# Side-chain replacements in a minibinder against Synechocystis TsaE

The target was the tRNA threonylcarbamoyladenosine biosynthesis protein TsaE from Synechocystis.

Target sequence: MNENSMEFFLPDLNATDQWGQQLAQQLPLGTIILLQGDLGAGKTSLVQGLGRGLGITGEIVSPTFTIVNEYREGKMPLYHLDLYRLNTLEVEYLYPEQYWQGEDFPLGITAVEWPERLPQLPSQYLQIQLCHQGEGRSIALTAQDWAMDLKELLPPS

Starting binder sequence: MIKRYLATIEIEVEGDNEVRVLGAYWFRLEGKLILFLRLKINKDVVVVMIIAGKSFKELEENIKERVREVLKSYGKRVIAIEVEFDGRNEQ

In silico complex, binder last:
């Protein structure tokens, strides 16, 4: 097993949603999640589960037509970014770092779809790669400068 | 780095008092005009939009189109949108 890497399987979108709810209970304030995967791989379903686990009762929709959706209802803010439509320079001017600096925005969980568009990666993050596999998806979980044991983030068997 | 200019965007929504522009600014980048808009949808949701145009006229048209689309997706009926770009004569 890699020092900061794990792989496992989620059998369907419901399992993806449930895992998102678990993460909301375990992840510390200020966590940055980098979500990789093709369209339809379950990135938005995972974020919907995350929001549900944070206590957000309103609808969590894909930010396809917006760039950032900020949710303030839950036990901590959820900042949901989709960078698909931006080039690297436009992302620089969006200044996504504002969401995890703890200055003008209260710390919460920041979920970034299409993180490949970031001009530079944050110093600490949890990377989740979702790949279609039948009706489920394989998950590759990678951490950068991360204090938690990644095994603790595994879904229950 | 790049000087940013304020924009004033006024949005009238039928029967609504929750929608509010929290901030809007524009700048020129790579031969186009870019506007950032931070828009409160309701008490719980804020969205950030990035809109581009090759001219102020095109940018204004794109702002109006994009704002109507986003607000419609949240069940809001837009009556009118007015846009003013501060600092455009300083270019």
């Amino acid at each position: 097993m890699n020092e900061n890497s794990m792989e496992f399987f989620l059998p369907d979108l419901n399992a993806t949603d449930q895992w998102g709810q678990q993460l909301a209970q375990q992840l510390p304030l200020g966590t940055i999640i980098l979500l990789q995967g093709d369209l339809g791989a379950g990135k938005t379903s995972l974020v919907q589960g995350l929001g549900r686990g944070l206590g957000i009762t309103g609808e969590i929709v894909s930010p396809t037509f917006t760039i950032v959706n900020e949710y303030r209802e839950g036990k901590m803010p959820l900042y949901h970014l989709d960078l698909y439509r931006l080039n690297t320079l436009e992302v620089e001017y969006l200044y996504p770092e504002q969401y995890w600096q703890g200055e003008d925005f209260p710390l919460g969980i920041t979920a970034v779809e299409w993180p490949e568009r970031l001009p530079q990666l944050p110093s600490q993050y949890l990377q989740i790669q979702l790949c279609h596999q039948g009706e489920g998806r394989s998950i590759a979980l990678t951490a950068q400068d991360w204090a938690m044991d990644l095994k603790e983030l595994l879904p229950p068997s | 780095m790049i000087k940013r200019y304020l924009a004033t965007i006024e949005i009238e929504v039928e029967g609504d008092n929750e929608v509010r522009v929290l901030g809007a600014y524009w700048f020129r980048l790579e031969g186009k005009l870019i506007l950032f808009l931070r828009l409160k949808i309701n008490k719980d949701v804020v969205v950030v939009m990035i809109i581009a145009g090759k001219s102020f006229k095109e940018l204004e048209e794109n702002i109006k189109e994009r704002v109507r689309e986003v607000l419609k997706s949240y069940g809001k009926r837009v009556i009118a949108i007015e846009v003013e770009f501060d600092g455009r004569n300083e270019q």

All structures, and the direction of every change in binding, were predicted by computation and were not checked experimentally.

(1) The replacement R38K came out about level with the starting design in the prediction. On binder strand 3, R38 had formed a salt bridge with target E70 and rested against target F105, while lying near the like charge of target R72. Lysine only grazed E70 and F105 but escaped that close approach to R72, and binder V47 gained contact with target N69. These losses and gains may have cancelled. The starting sequence remained the working design.

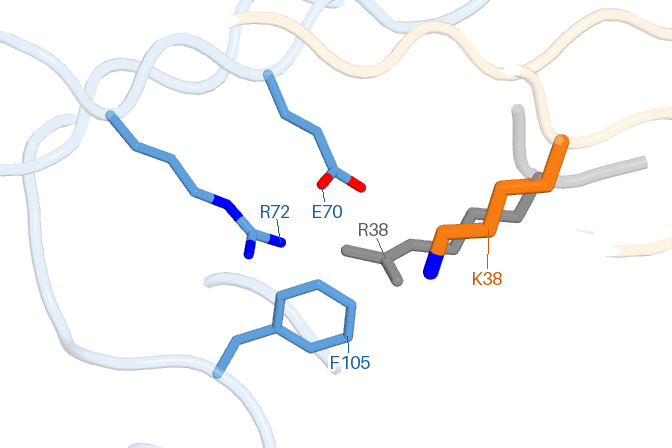
R38K with target E70, R72 and F105, showing the old side chain in gray, the new one in orange and target residues in blue. In every panel, a dashed line is a polar contact in that particular model; a bond that most other predictions lack is treated as absent in the text.

(2) D44P came out far behind in the prediction and was dropped. Binder D44, in the loop before strand 4, had shared a backbone hydrogen bond with target R72. Proline kept the contact with target E73 but lost that bond. Because proline lacks an amide hydrogen and restricts the backbone, it probably disrupted the pairing of the two main chains.

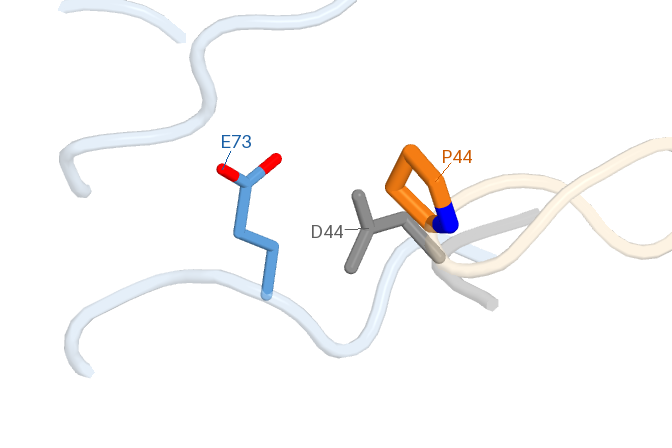
D44P beside target E73.

(3) With V48R, the prediction was essentially unchanged. On binder strand 4, arginine preserved valine's backbone hydrogen bond and packing with target V68, and added hydrogen bonds to target Y99 and the backbone of target L94. The cost of ordering and partly desolvating a long, charged side chain may have offset the new bonds. Valine was retained.

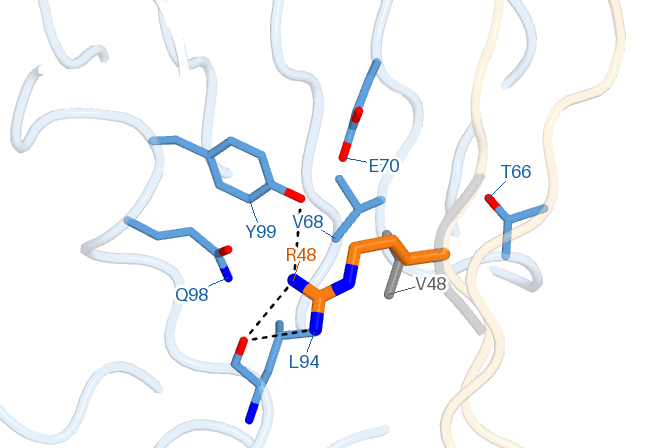
V48R among target T66, V68, E70, L94, Q98 and Y99.

(4) V70R finished neither ahead nor behind in the prediction and was not adopted. Valine on binder helix 1 had sat against target T66, which arginine scarcely reached. Elsewhere, binder R4 met target Y93, binder Y25 hydrogen-bonded to the backbone of that tyrosine, and binder I34 met target E90, possibly making up for the looser local fit.

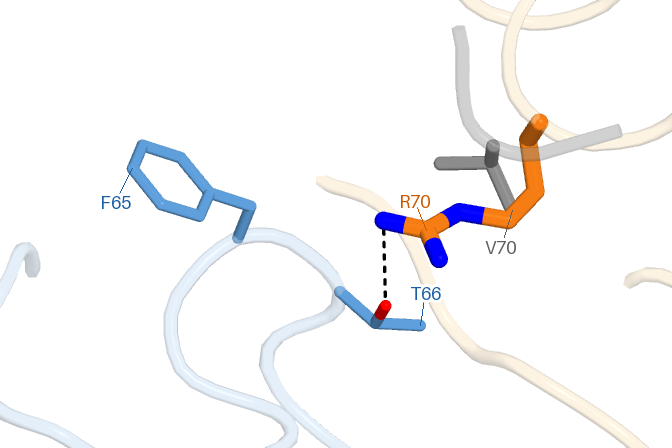
V70R near target F65 and T66.

(5) The prediction put R38G far behind the working design, and it was discarded. Glycine gave up the salt bridge to target E70 and the packing with target F105, leaving no lasting contact. Since lysine had been tolerated with only marginal contacts, the salt bridge alone seemed an insufficient explanation. Loss of the positive charge or long side chain, or glycine's tendency to destabilize a strand, may have contributed.

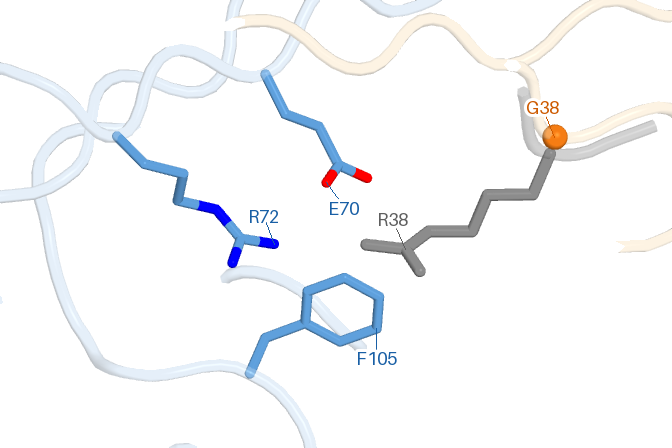
R38G with target E70, R72 and F105.

(6) R66Q came out ahead in the prediction. Arginine on binder helix 1 had placed a positive charge close to target R85, whereas the neutral glutamine lay against target F65. Binder E69 also gained contact with F65, and binder Y74 with target P63. Relief of charge repulsion plausibly let the helix settle against this target loop. The variant became the working design.

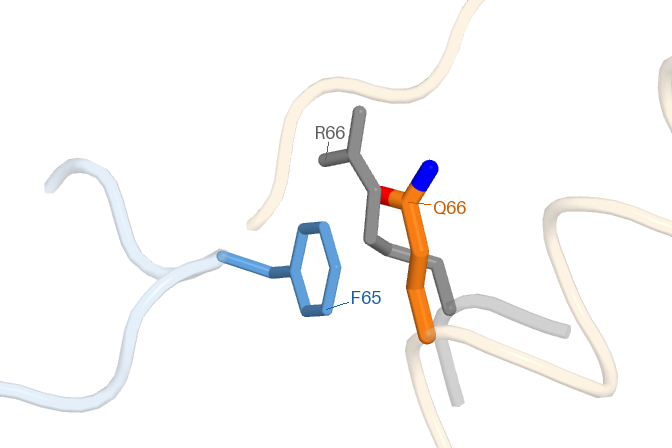
R66Q beside target F65.

(7) R38G, now made alongside the retained Q66, came out behind in the prediction. The contacts of binder R38 with target E70 and F105 again disappeared. The setback was smaller than in variant 5, a difference these contacts did not explain, but glycine was disfavored in both backgrounds and arginine stayed.

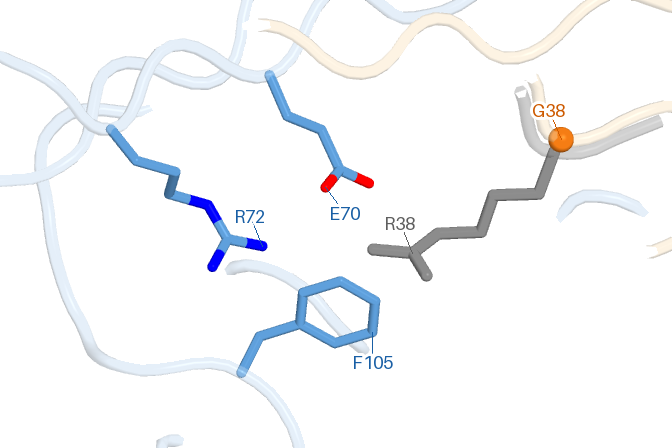
R38G in variant 7, with target E70, R72 and F105.

(8) V48Y fell far behind the working design in the prediction and was rejected. Tyrosine still contacted target V68 and reached target L94, but the backbone hydrogen bond to target I67 was lost, while that to V68 survived. Binder Y74 also lost contact with target P63. Size alone was an unlikely cause, as arginine had been tolerated here in the starting design. A rigid ring may have strained the strand pairing where a flexible chain could bend aside.

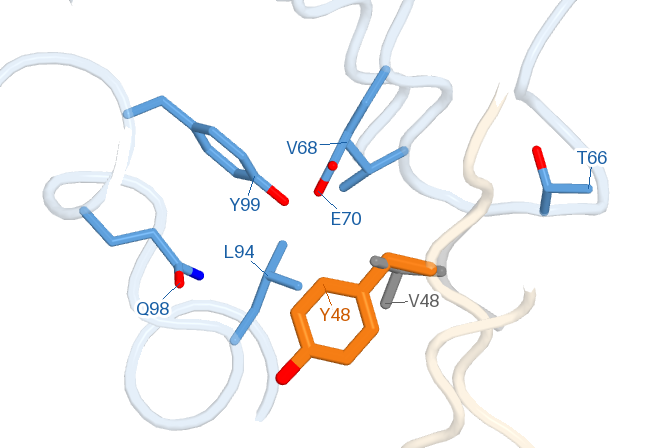
V48Y among target T66, V68, E70, L94, Q98 and Y99.

(9) For Y74R, the prediction showed little change. Tyrosine on binder helix 1 had leaned on target V61 and P63, whereas arginine made only glancing contact with target E59, V61, N69 and Y71. The aromatic packing therefore appeared dispensable, although its replacement offered no advantage and was not kept.

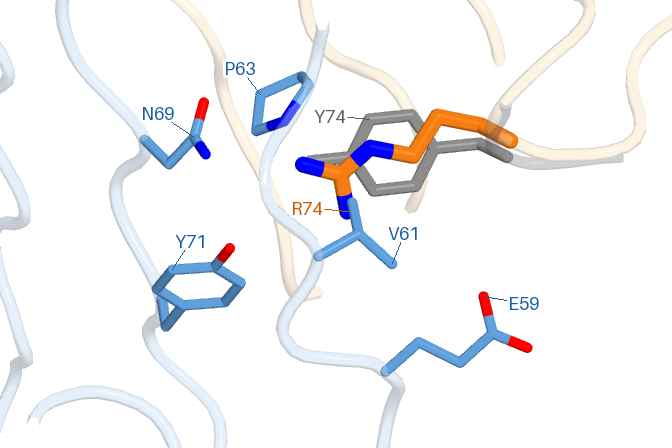
Y74R near target E59, V61, P63, N69 and Y71.

(10) I50Y moved ahead of the working design in the prediction. Isoleucine on binder strand 4 had contacted target I67 and L86. Tyrosine kept both, extended its packing to target R85 and E90, and hydrogen-bonded to E90, while its backbone formed hydrogen bonds with R85 and the main chain of target F65. A ring tipped with a hydroxyl seemed to suit this hydrophobic patch with its charged rim. Binder I2 and L29 also gained contacts with target E92 and E90, respectively, and binder E30 hydrogen-bonded to target N87, although binder M49 lost contact with target T66. The working design now carried I50Y+R66Q.

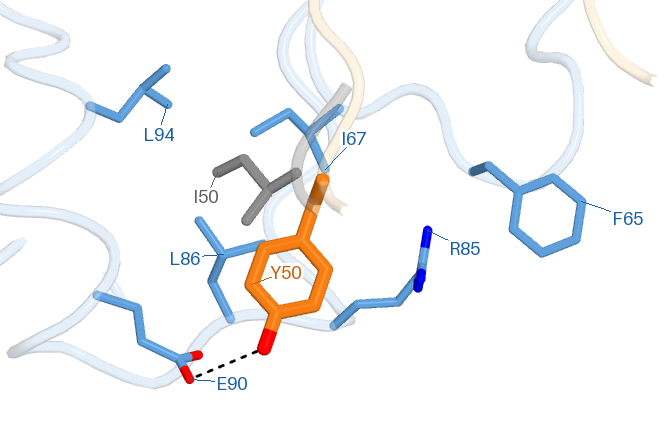
I50Y among target F65, I67, R85, L86, E90 and L94.

(11) R88K came out level in the prediction and was not carried forward. Neither side chain at this binder loop position made a persistent contact with the target, and the charge was conserved. A new contact between binder L29 and target Y93 brought no evident benefit.

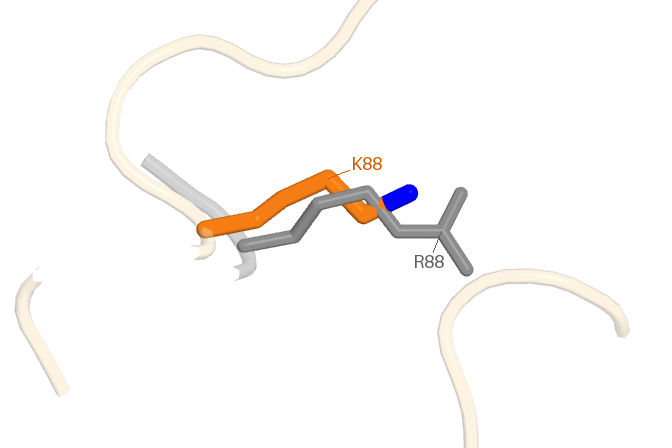
R88K, with no target residue close enough to be drawn.

(12) The prediction placed Q66F about even with the working design, which kept glutamine. Both side chains lay against target F65, so pairing two aromatic rings offered no apparent advantage. This fitted the inference that the gain in variant 6 owed more to removing arginine than to any special property of glutamine.

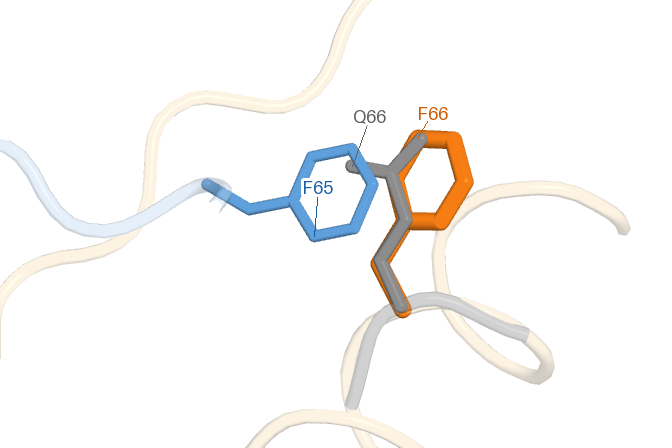
Q66F beside target F65.

(13) L29M left the prediction much as it was. On binder strand 2, methionine maintained leucine's contacts with target L89 and E90 and also reached target Y93, while the hydrogen bond from binder E30 to target N87 was lost. Either hydrophobic side chain seemed adequate against this target helix, and leucine was retained.

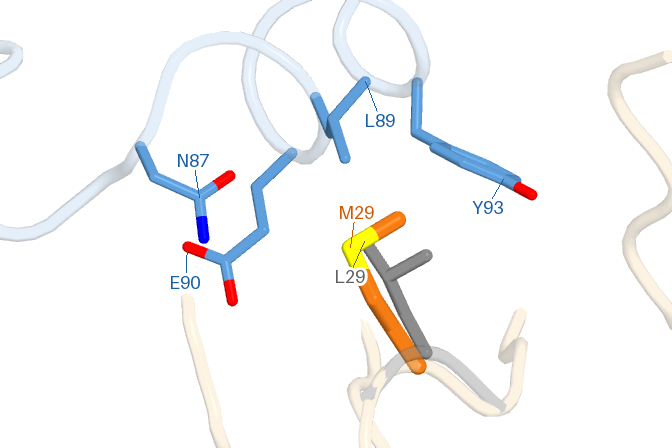
L29M with target N87, L89, E90 and Y93.

(14) D44N roughly tied with the working design in the prediction and was set aside. Asparagine preserved the backbone hydrogen bond to target R72 and the contact with target E73, while removing a negative charge next to that glutamate. Binder L29 also gained contact with target Y93. Taken with D44P, this suggested that backbone geometry mattered more here than side-chain charge.

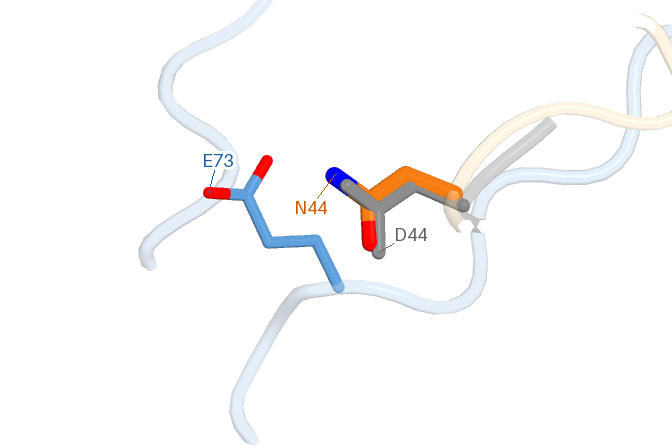
D44N beside target E73.

(15) E30L came out neither ahead nor behind in the prediction. Glutamate in this binder loop had hydrogen-bonded to target N87, whereas leucine found no stable partner. The bond apparently contributed little, as is common for polar contacts that compete with water. The working design was unchanged.

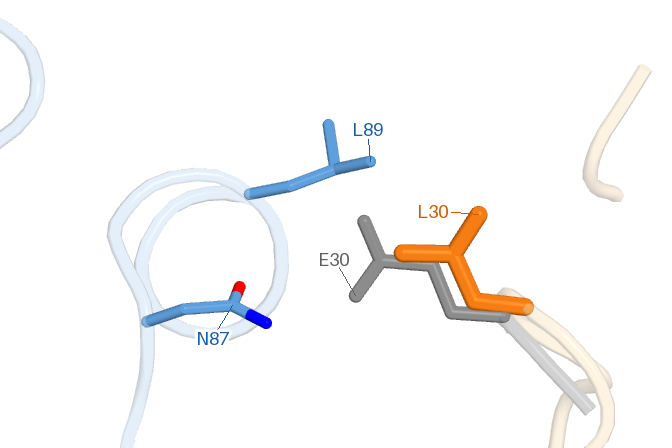
E30L near target N87 and L89.

(16) With I2R, the variant stayed level in the prediction and was not adopted. Near the binder's N terminus, arginine retained isoleucine's contacts with target E92 and Y93 and added a salt bridge to E92. That ion pair may have gained little over leaving both charges solvated.

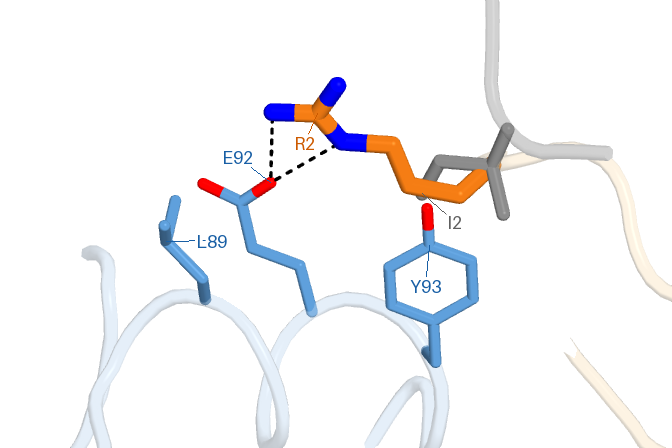
I2R with target L89, E92 and Y93.

(17) V46A was on a par with the working design in the prediction. Alanine on binder strand 4 kept both the backbone hydrogen bond and the packing with target E70, suggesting that valine's extra bulk added little at the interface. Valine remained in place.

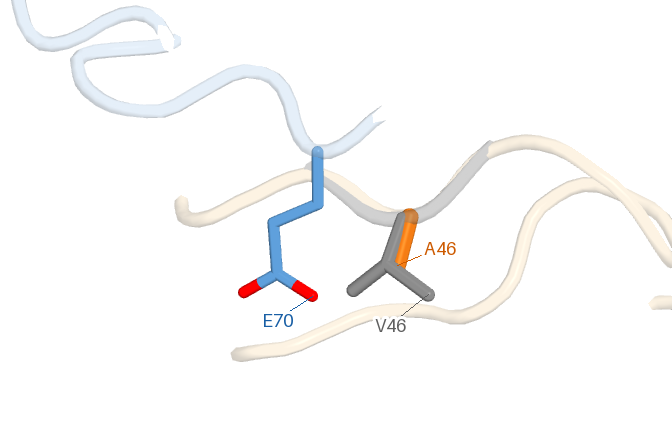
V46A beside target E70.

(18) V47L came out about even in the prediction and was not kept. On binder strand 4, leucine held valine's contact with target T66 and extended to target N69. Binder V70 lost its own contact with T66, while binder L29 gained one with target Y93. The larger side chain seemed to redistribute packing without improving it overall.

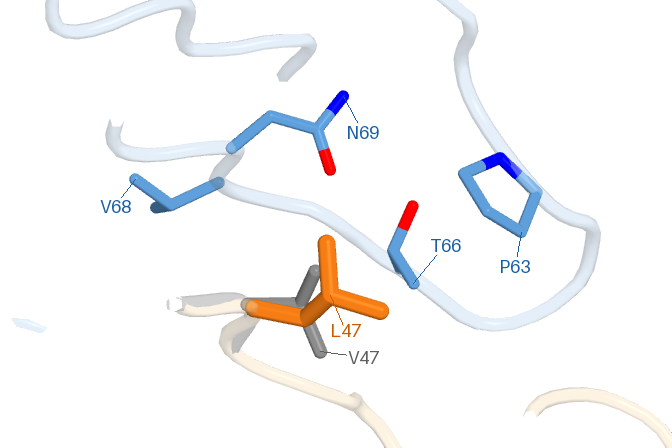
V47L among target P63, T66, V68 and N69.

The best design overall was variant 10, carrying I50Y+R66Q. It came out far ahead of the starting design in the prediction, and its interface was modelled with confidence.

Final binder sequence: MIKRYLATIEIEVEGDNEVRVLGAYWFRLEGKLILFLRLKINKDVVVVMYIAGKSFKELEENIKEQVREVLKSYGKRVIAIEVEFDGRNEQ

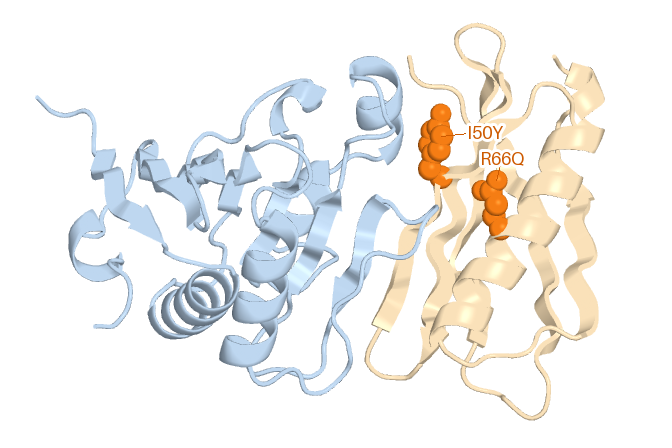
The whole final complex, with the target in pale blue, the binder in pale orange and side chains that differ from the start as orange spheres.

Taken together, the predictions favored a binder whose residues 44 to 50 paired, backbone to backbone, with the target segment from F65 to R72. Binder positions 44, 46, 48 and 50 carried these hydrogen bonds, and each had its own side-chain preferences. Position 44 accepted aspartate or asparagine, position 46 valine or alanine, and position 48 compact valine or flexible arginine. At position 50, tyrosine was favored over isoleucine, probably because it could cover target I67 and L86 while hydrogen-bonding to target E90.

Around this strand, the predictions favored an uncharged residue, glutamine or phenylalanine, at binder position 66 against target F65, and a long, basic side chain at binder position 38 near target E70 and F105. Hydrophobic binder residues F27, L29 and F36 covered the target helix bearing L89, Y93 and L94, although only L29 was varied.

The choices to avoid, according to the predictions, were proline at binder position 44, tyrosine at 48, glycine at 38 and arginine at 66, next to target R85. Extra polar contacts from arginine at binder positions 2 and 48 did not improve predicted binding. The favored design kept the strand pairing intact, extended it at position 50 and removed the positive charge at position 66.